User: The target is the oxygen regulatory protein NreC from an unclassified Spirochaetota bacterium, possibly just one domain of it: MGEVILKSSKKQKIFIVEDHPIFRDGISQLINKEEDMFVIGGCENAGECLKFLKENQPDLVIVDITLKDSCGIELTKEIKKTYPSLPVLILSMHEELIFADRVLKAGARGYITKREATSKVIEAIRRVLQGKIYICDTMIDHFLERSIAGGQNFSSSPVEKLSEREFEVFNLIGKGMTNRSIAEVLSVSTNTISTYRERIKEKLNLQNNAELNRYAMQWIQK

The starting minibinder is: MSRKELRKVFREKSDELYEEYEEAIREAAGDDPEKYEKLLSKNLGAFFRELESRMRKFLKKLKQ

Here is the predicted structure of the unmutated complex.
């Protein structure tokens, strides 16, 4: 296996978990243009990712936070439990700083929004492969705004009791989205969203959906 | 200082602080990768609070 070749000139192998084929293909094209990396494969869900990892050893996995019928944060936890040395870079439609916090606590070492991905994904991959943490420009800007304004810490809060999917639903509720719109975004049924709303109300000790909506809206504004 | 330059400073301070946390956690975890990830995750809240503090000090010194 040519030890010198592996250490110096071998291309880094990137695996992508993303259920939107056009976005997955677009990111793959960006990566494959680089001389030091290439996409070894991709899949649409957590199960296929874990199956691939049993037989293949990529150098980095890119995981979409929002996957059909699953959460990329939970997949990240599973990857890090089984493959602790395998770095994970999260792609996210969410621009809120609190998602970056949960993602990094789950073991990911990079967080990039889908909006910034086309211009920043290569830099993010390289930094994470170097053992550094990558936080996208949007999150840095939010962080800087809080630092200037004297904003609140990430600190423990009741929402930490929520599962990762419940937190994602909670955030979308705070943005004023209907159950139908949330269900479409997460690729689940509206009945599933109703179930998540009940679990969230129970964990946060809220009496009804009006209280939940108000609490979520107030929380996301802060 | 431009926004681009502030982001660069943020990344530099983030890298420095992350290295400090990672080194200490690696020493505490030994050869146990699961313990390493658990400790790192447990300490990320403190990491971000300290990074915010360091950025506030830097921003004050710039005179704004």
């Amino acid at each position: 296996m040519g030890e010198v070749i592996l250490k110096s000139s071998k291309k880094q192998k990137i695996f992508i978990v993303e259920d939107h084929p056009i976005f997955r293909d677009g990111i793959s094209q960006l990566i494959n243009k680089e001389e030091d990396m290439f996409v070894i494969g991709g899949c649409e869900n957590a199960g296929e990712c874990l199956k691939f990892l049993k037989e293949n050893q990529p150098d980095l996995v890119i995981v979409d936070i929002t996957l059909k019928d699953s959460c990329g944060i939970e997949l990240t936890k599973e990857i890090k439990k089984t493959y602790p040395s395998l770095p994970v870079l999260i792609l996210s439609m969410h621009e809120e700083l609190i998602f970056a916090d949960r993602v990094l606590k789950a073991g990911a070492r990079g967080y990039i929004t889908k909006r910034e991905a086309t211009s920043k994904v290569i830099e993010a991959i390289r930094r994470v492969l170097q053992g550094k943490i990558y936080i996208c420009d949007t999150m840095i800007d939010h962080f800087l705004e809080r630092s200037i304004a004297g904003g609140q810490n990430f600190s423990s809060s009741p929402v930490e009791k929520l599962s990762e999917r419940e937190f994602e639903v909670f955030n979308l509720i705070g943005k004023g989205m209907t159950n139908r719109s949330i269900a479409e975004v997460l690729s689940v049924s509206t009945n599933t969203i109703s179930t998540y709303r009940e679990r969230i109300k129970e964990k946060l000790n809220l009496q009804n959906n009006a209280e939940l909506n108000r609490y979520a809206m107030q929380w996301i504004q802060k | 200082m431009s926004r681009k330059e502030l982001r660069k400073v943020f990344r530099e301070k983030s890298d420095e602080l992350y290295e400090e946390y990672e080194e200490a956690i690696r020493e505490a975890a030994g050869d146990d990768p699961e313990k390493y990830e658990k400790l790192l995750s447990k300490n990320l809240g403190a990491f971000f609070r300290e990074l915010e503090s360091r950025m506030r000090k830097f921003l004050k010194k710039l005179k704004q």

Where do they meet?

Reply: The binder's two helices lie across a hydrophobic target patch of L104, I133, I135, I140 and F143, bordered by the charged K80, R109, R127, D137 and D141. The binder ends at residue 64, so every higher number belongs to the target. Nothing here is measured in a lab: both the structures and the effect of each swap are computed predictions. Each step is compared with the reference, the best design so far.

User: What does K38→R do in helix 2?

Reply: It is predicted to be harmless, with no real gain. Neither lysine nor arginine makes a lasting target contact here, and the charge is unchanged. The starting design remains the reference.

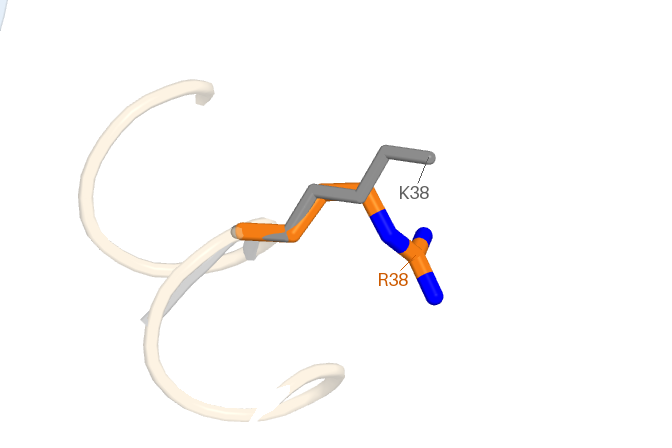
K38→R has no target residue near enough to draw; close-ups show the old side chain in gray, the new in orange and target residues in blue. Each close-up shows one of several predicted models, with close polar atoms joined by dashes; the text counts only contacts that most of the models share.

User: And E52→L, further along that helix?

Reply: That is predicted to diminish binding, so it is dropped. Leucine rests against the target's F143 just as glutamate does, while the binder's E37 stops leaning on K80. A hydrophobic residue would seem to suit phenylalanine, and the contacts don't clearly explain the decline.

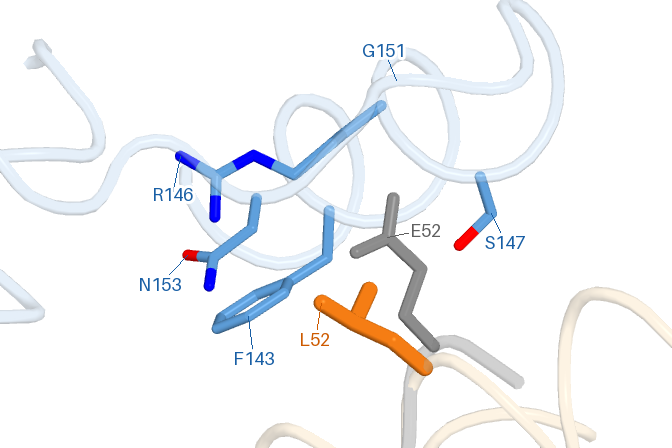
E52→L is shown with target F143, R146 and S147.

User: What about R11→Y/L44→M, one swap in each helix?

Reply: The pair is predicted to be harmful and is not kept. Tyrosine preserves arginine's hydrogen bond to the I135 backbone and its packing with Y134 and I140, but cannot form the salt bridge to D137. M44 touches K105 as well as L104. The lost charge pair is a plausible cause, though this step cannot separate the swaps.

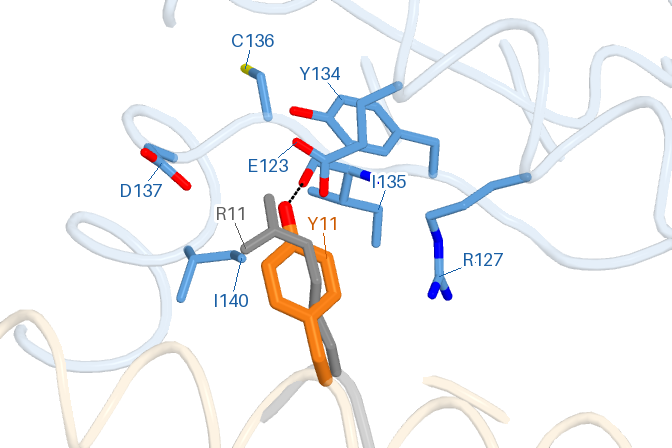
R11→Y is shown with target R127, Y134, I135, D137 and I140.

User: How does R11→H/Y18→M fare in helix 1?

Reply: It is predicted to impair binding, and the reference stands. The shorter histidine retains only the I140 contact, losing both the D137 salt bridge and the bond to I135. Methionine still meets I133 but lacks the hydroxyl for Y18's hydrogen bond to R109. Either swap could be responsible.

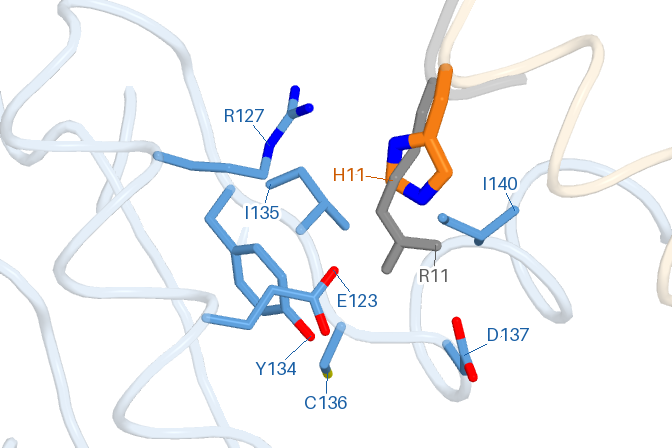
R11→H is shown with target Y134, I135, D137 and I140.

User: What happens with L51→K/E52→I?

Reply: Together they are predicted to diminish binding sharply, and both are discarded. The complex can no longer be modelled with confidence, so there are no new contacts to read. In the reference, E52 meets F143 and L51 has no persistent target partner. Lysine might disturb the binder's own packing, but that is conjecture.

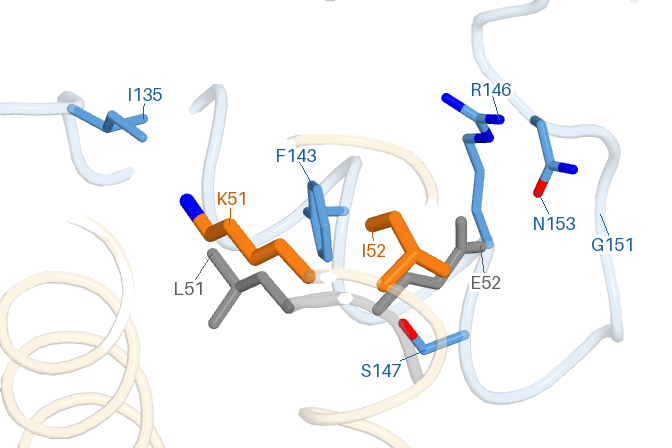
L51→K/E52→I is laid onto the earlier design's pose, with target I135, F143 and R146.

User: And M55→R?

Reply: This swap is predicted to be very harmful and is set aside. Methionine only grazes L144 and S147, yet with arginine the binder's placement becomes uncertain. A charge may be poorly tolerated beside this largely hydrophobic stretch of target helix.

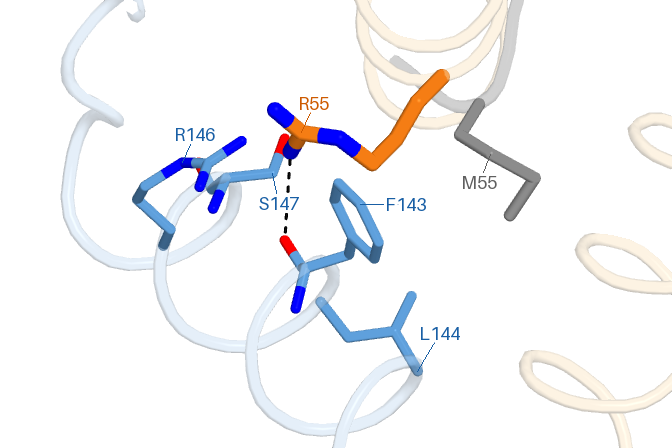
M55→R is shown with target F143, L144, R146 and S147.

User: What does R11→Y do alone?

Reply: It is predicted to impair binding severely, so R11 stays. The bond to I135 survives, but the D137 salt bridge goes, and the binder's F48 loses touch with F143. Tyrosine also removes a like-charge encounter with R127, apparently to little benefit. This suggests the arginine's charge matters, and that L44→M softens the damage in the earlier pair.

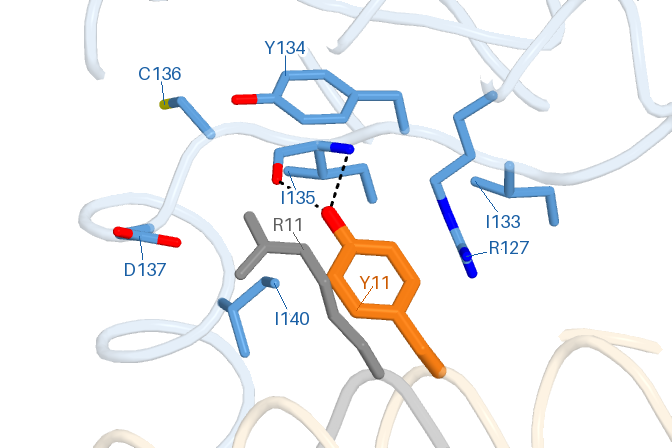
R11→Y is shown with target R127, I135, D137 and I140.

User: How about E52→V/M55→Y?

Reply: These swaps are predicted to be harmful and are left behind. Valine adds F154 to the F143 contact, and tyrosine settles against F143 and L144, more closely than methionine. However, the binder's F10 loses F143. The newcomers may displace existing packing rather than add to it.

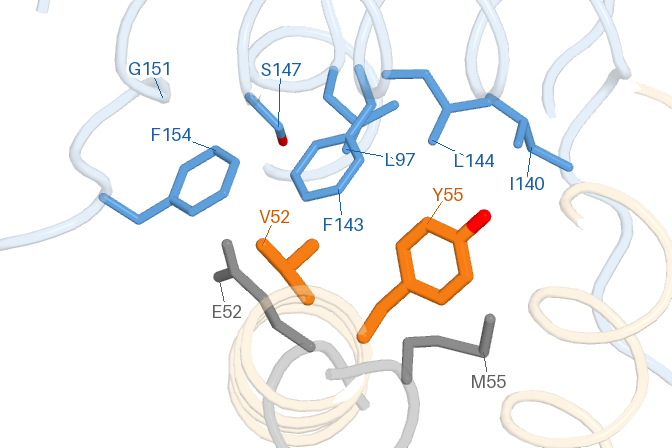
E52→V/M55→Y is shown with target F143, L144 and F154.

User: Back in helix 1, what about D15→G?

Reply: Glycine is predicted to diminish binding, and the reference is unchanged. The aspartate's salt bridge to R127 disappears with nothing in its place, and the binder's E37 loses its bridge to K80. Glycine also tends to destabilize helices, so the missing charge need not be the cause.

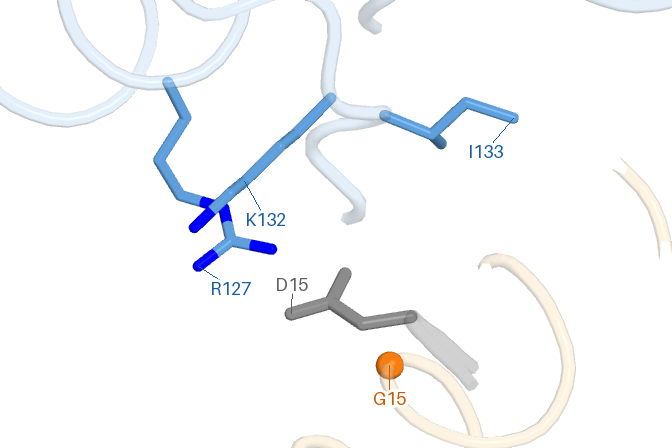
D15→G is shown with target R127, K132 and I133.

User: What comes of L44→F/F48→Y?

Reply: The combination is predicted to impair binding and is not adopted. F44 meets L104 as leucine does. Y48 keeps L104 and hydrogen-bonds to D101, but gives up phenylalanine's contacts with I135 and F143. E37 also loses both salt bridges. The hydroxyl may draw the ring off the hydrophobic patch, though F44 could contribute too.

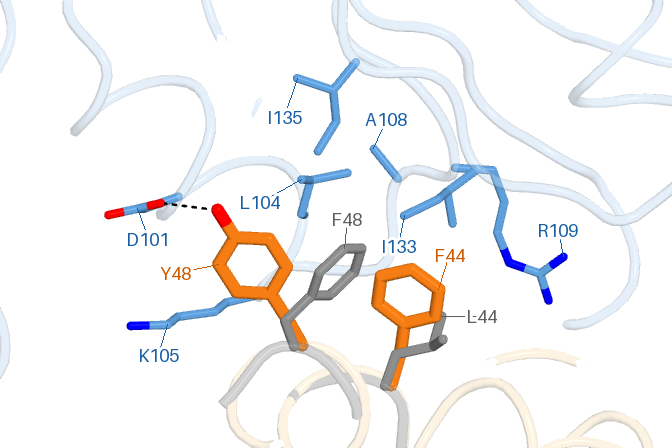
L44→F/F48→Y is shown with target D101, L104 and I135, the old binder laid onto the new pose.

User: And E22→Y?

Reply: It is predicted to be harmful, so it goes no further. Glutamate just brushes G131, and tyrosine just brushes I133, while the binder's L44 gains an I133 contact. The ring finds little to hold, but these small changes don't account for the decline.

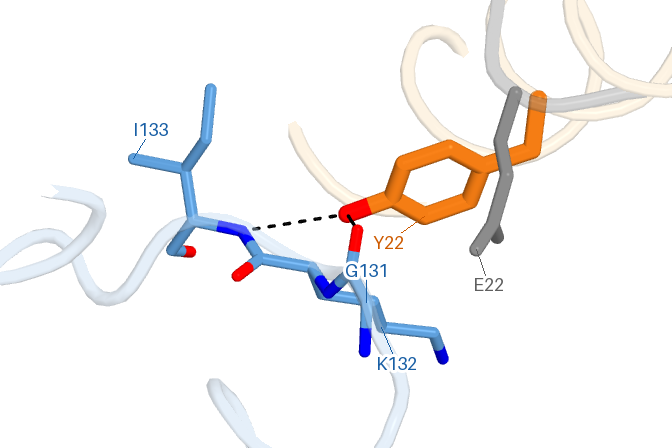
E22→Y is shown with target G131, K132 and I133, the old binder laid onto the new pose.

User: What if the charge is reversed with E37→K?

Reply: The reversal is predicted to diminish binding, and E37 is retained. Glutamate forms salt bridges with K80 and R109, whereas lysine makes neither and only skims K81. This positive corner of the target probably favors an acidic partner.

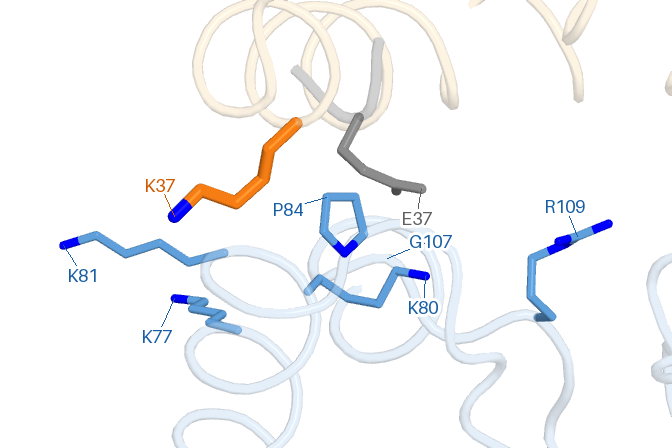
E37→K is shown with target K80, K81 and R109.

User: How does S14→Q/E52→L turn out?

Reply: It is predicted to be harmless but no better, so the starting design is still the reference. Serine hardly reaches I133, while the longer glutamine hydrogen-bonds to its backbone. L52 lies against R146 and S147 as well as F143. Since E52→L alone is predicted to be harmful here, Q14 appears to compensate.

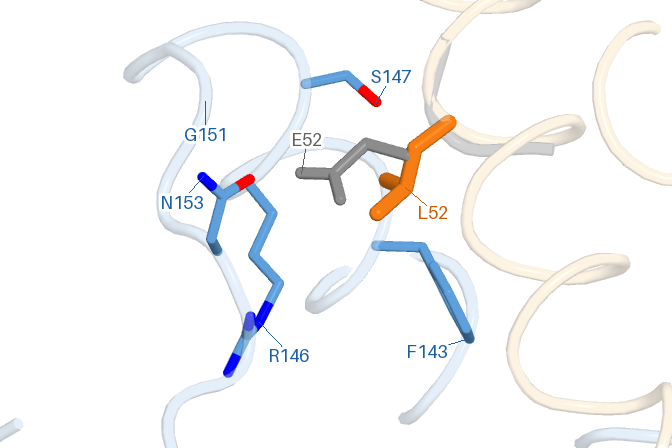
E52→L is shown with target F143, R146 and S147.

User: What about E22→K/S41→T?

Reply: This pair is predicted to boost binding and becomes the reference. K22 turns a glancing contact with G131 into a hydrogen bond to its backbone, which suits lysine's long, flexible donor side chain. T41 exchanges serine's bond to the K105 backbone for one to R109, and nestles against G107. The binder's F47 also gains I133, while F10 loses I135. Neither swap appears alone, so the credit cannot be divided.

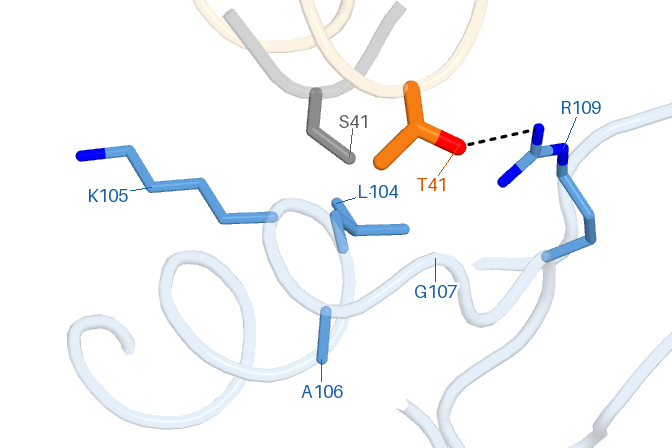
S41→T is shown with target K105, G107 and R109.

User: On that background, what does D15→H do?

Reply: Histidine is predicted to improve binding, and it joins K22 and T41 in the new reference. It gives up the R127 salt bridge and keeps only a light touch on K132. Elsewhere on the binder, K38 gains P84, L44 takes over G107 from T41, F48 gains F154, and R11 no longer sits close to the like-charged R127. The benefit may come from this resettling. Glycine loses the same bridge in the starting design with the opposite outcome, so removing the acid is an incomplete explanation.

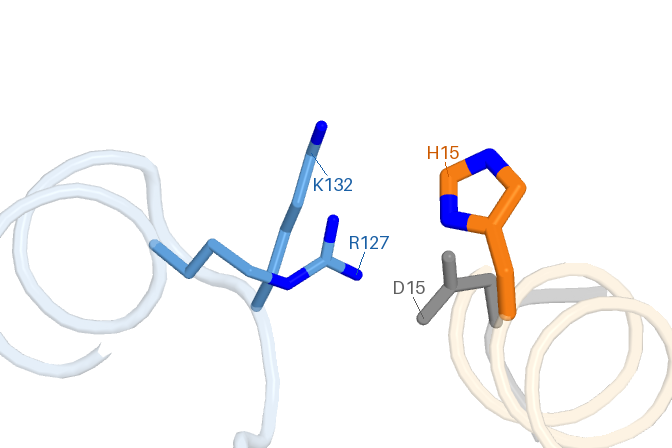
D15→H is shown with target R127 and K132.

User: And E52→L on this reference?

Reply: Here it is predicted to be harmless, without an advantage, so E52 stays. Glutamate now forms a salt bridge with R146, touches N153 and hydrogen-bonds to the F154 backbone. Leucine replaces these with hydrophobic contacts to F143 and F154, apparently an even trade. The same swap can fare differently as the design around it changes.

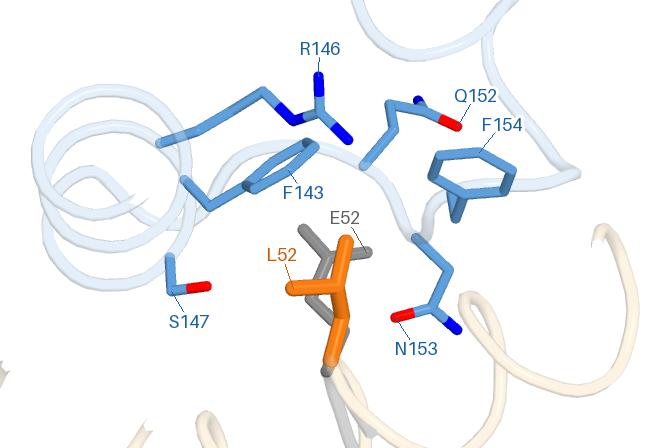
E52→L is shown with target F143, R146, N153 and F154.

User: What follows from E34→K/T41→V?

Reply: They are predicted to impair binding greatly, and neither is kept. K34 loses glutamate's contact with P84 and brings positive charge toward an already basic region. Valine resembles threonine in shape but has no hydroxyl, so the R109 hydrogen bond gives way to faint contacts with K80, A106, G107 and R109. Either loss could drive the result.

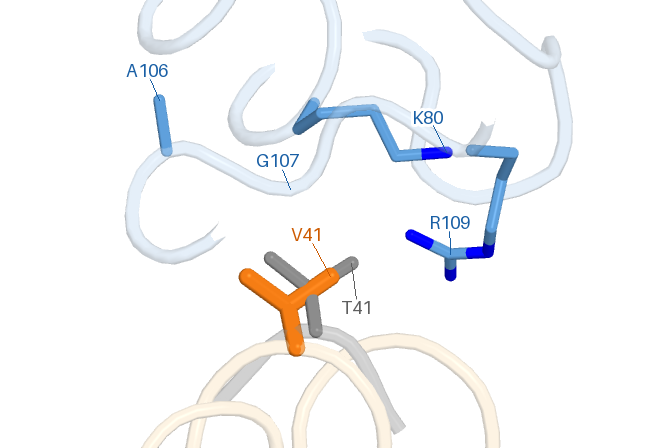
T41→V is shown with target K80, A106, G107 and R109.

User: And R11→Y/E52→L?

Reply: The pair is predicted to be very harmful, and the reference holds. Y11 keeps I140 and hydrogen-bonds to D137, but loses the salt bridge and the bond to I135. L52 again trades polar contacts for F143 and F154. Because E52→L alone makes little difference on this reference, R11→Y is the likely cause. A neutral hydrogen bond seems a poor substitute for the charge pair.

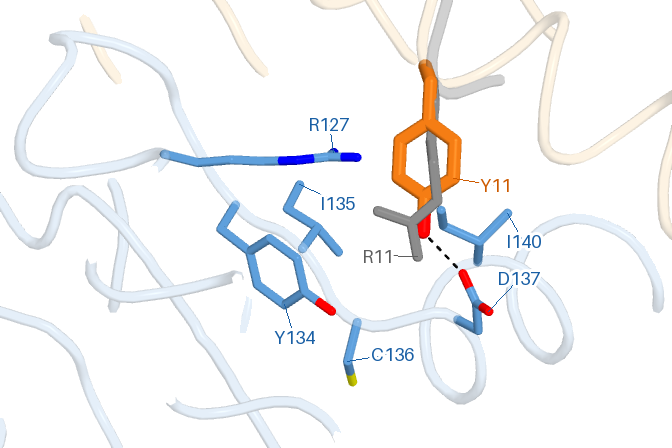
R11→Y is shown with target I135, D137 and I140.

User: Which design is best overall?

Reply: The one carrying D15→H/E22→K/S41→T, which has a confidently modelled interface and is predicted to bind better than the start: MSRKELRKVFREKSHELYEEYKEAIREAAGDDPEKYEKLLTKNLGAFFRELESRMRKFLKKLKQ

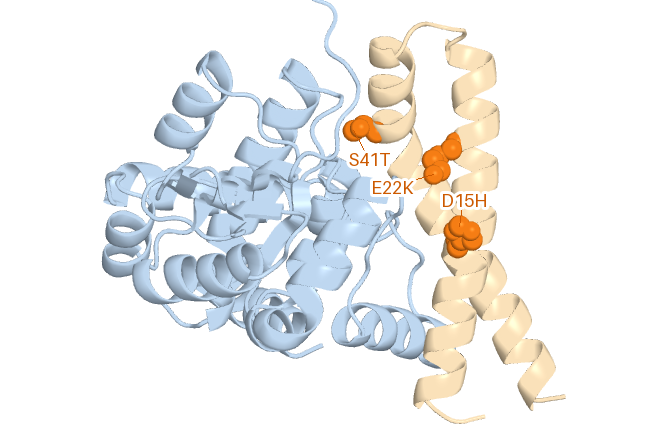
The final complex has the target in pale blue and the binder in pale orange, with side chains that differ from the start as orange spheres.

User: So what does this target want from a binder?

Reply: The predictions favor a hydrophobic center with well-matched polar edges. The binder's F10, F47 and F48 cover the target's I133, I135, I140, F143 and L104. Arginines at 3, 7 and 11 face the acidic D137 and D141. Position 11 has the strongest evidence, since every variant replacing it fares worse, while 3, 7, 10 and 47 are never varied.

Around R109, the predictions favor an acid at 37 and hydroxyl-bearing residues at 18 and 41. They also favor histidine at 15 and, together with T41, a lysine at 22 that reaches the G131 backbone. Position 52 accepts glutamate or leucine in the final design.

They disfavor lysine at 37, arginine at 55, glycine at 15 and tyrosine at 22. The pairs L51→K/E52→I and E34→K/T41→V are also best avoided, and the bulkier pairs at 44/48 and 52/55 are predicted to impair binding despite making new contacts.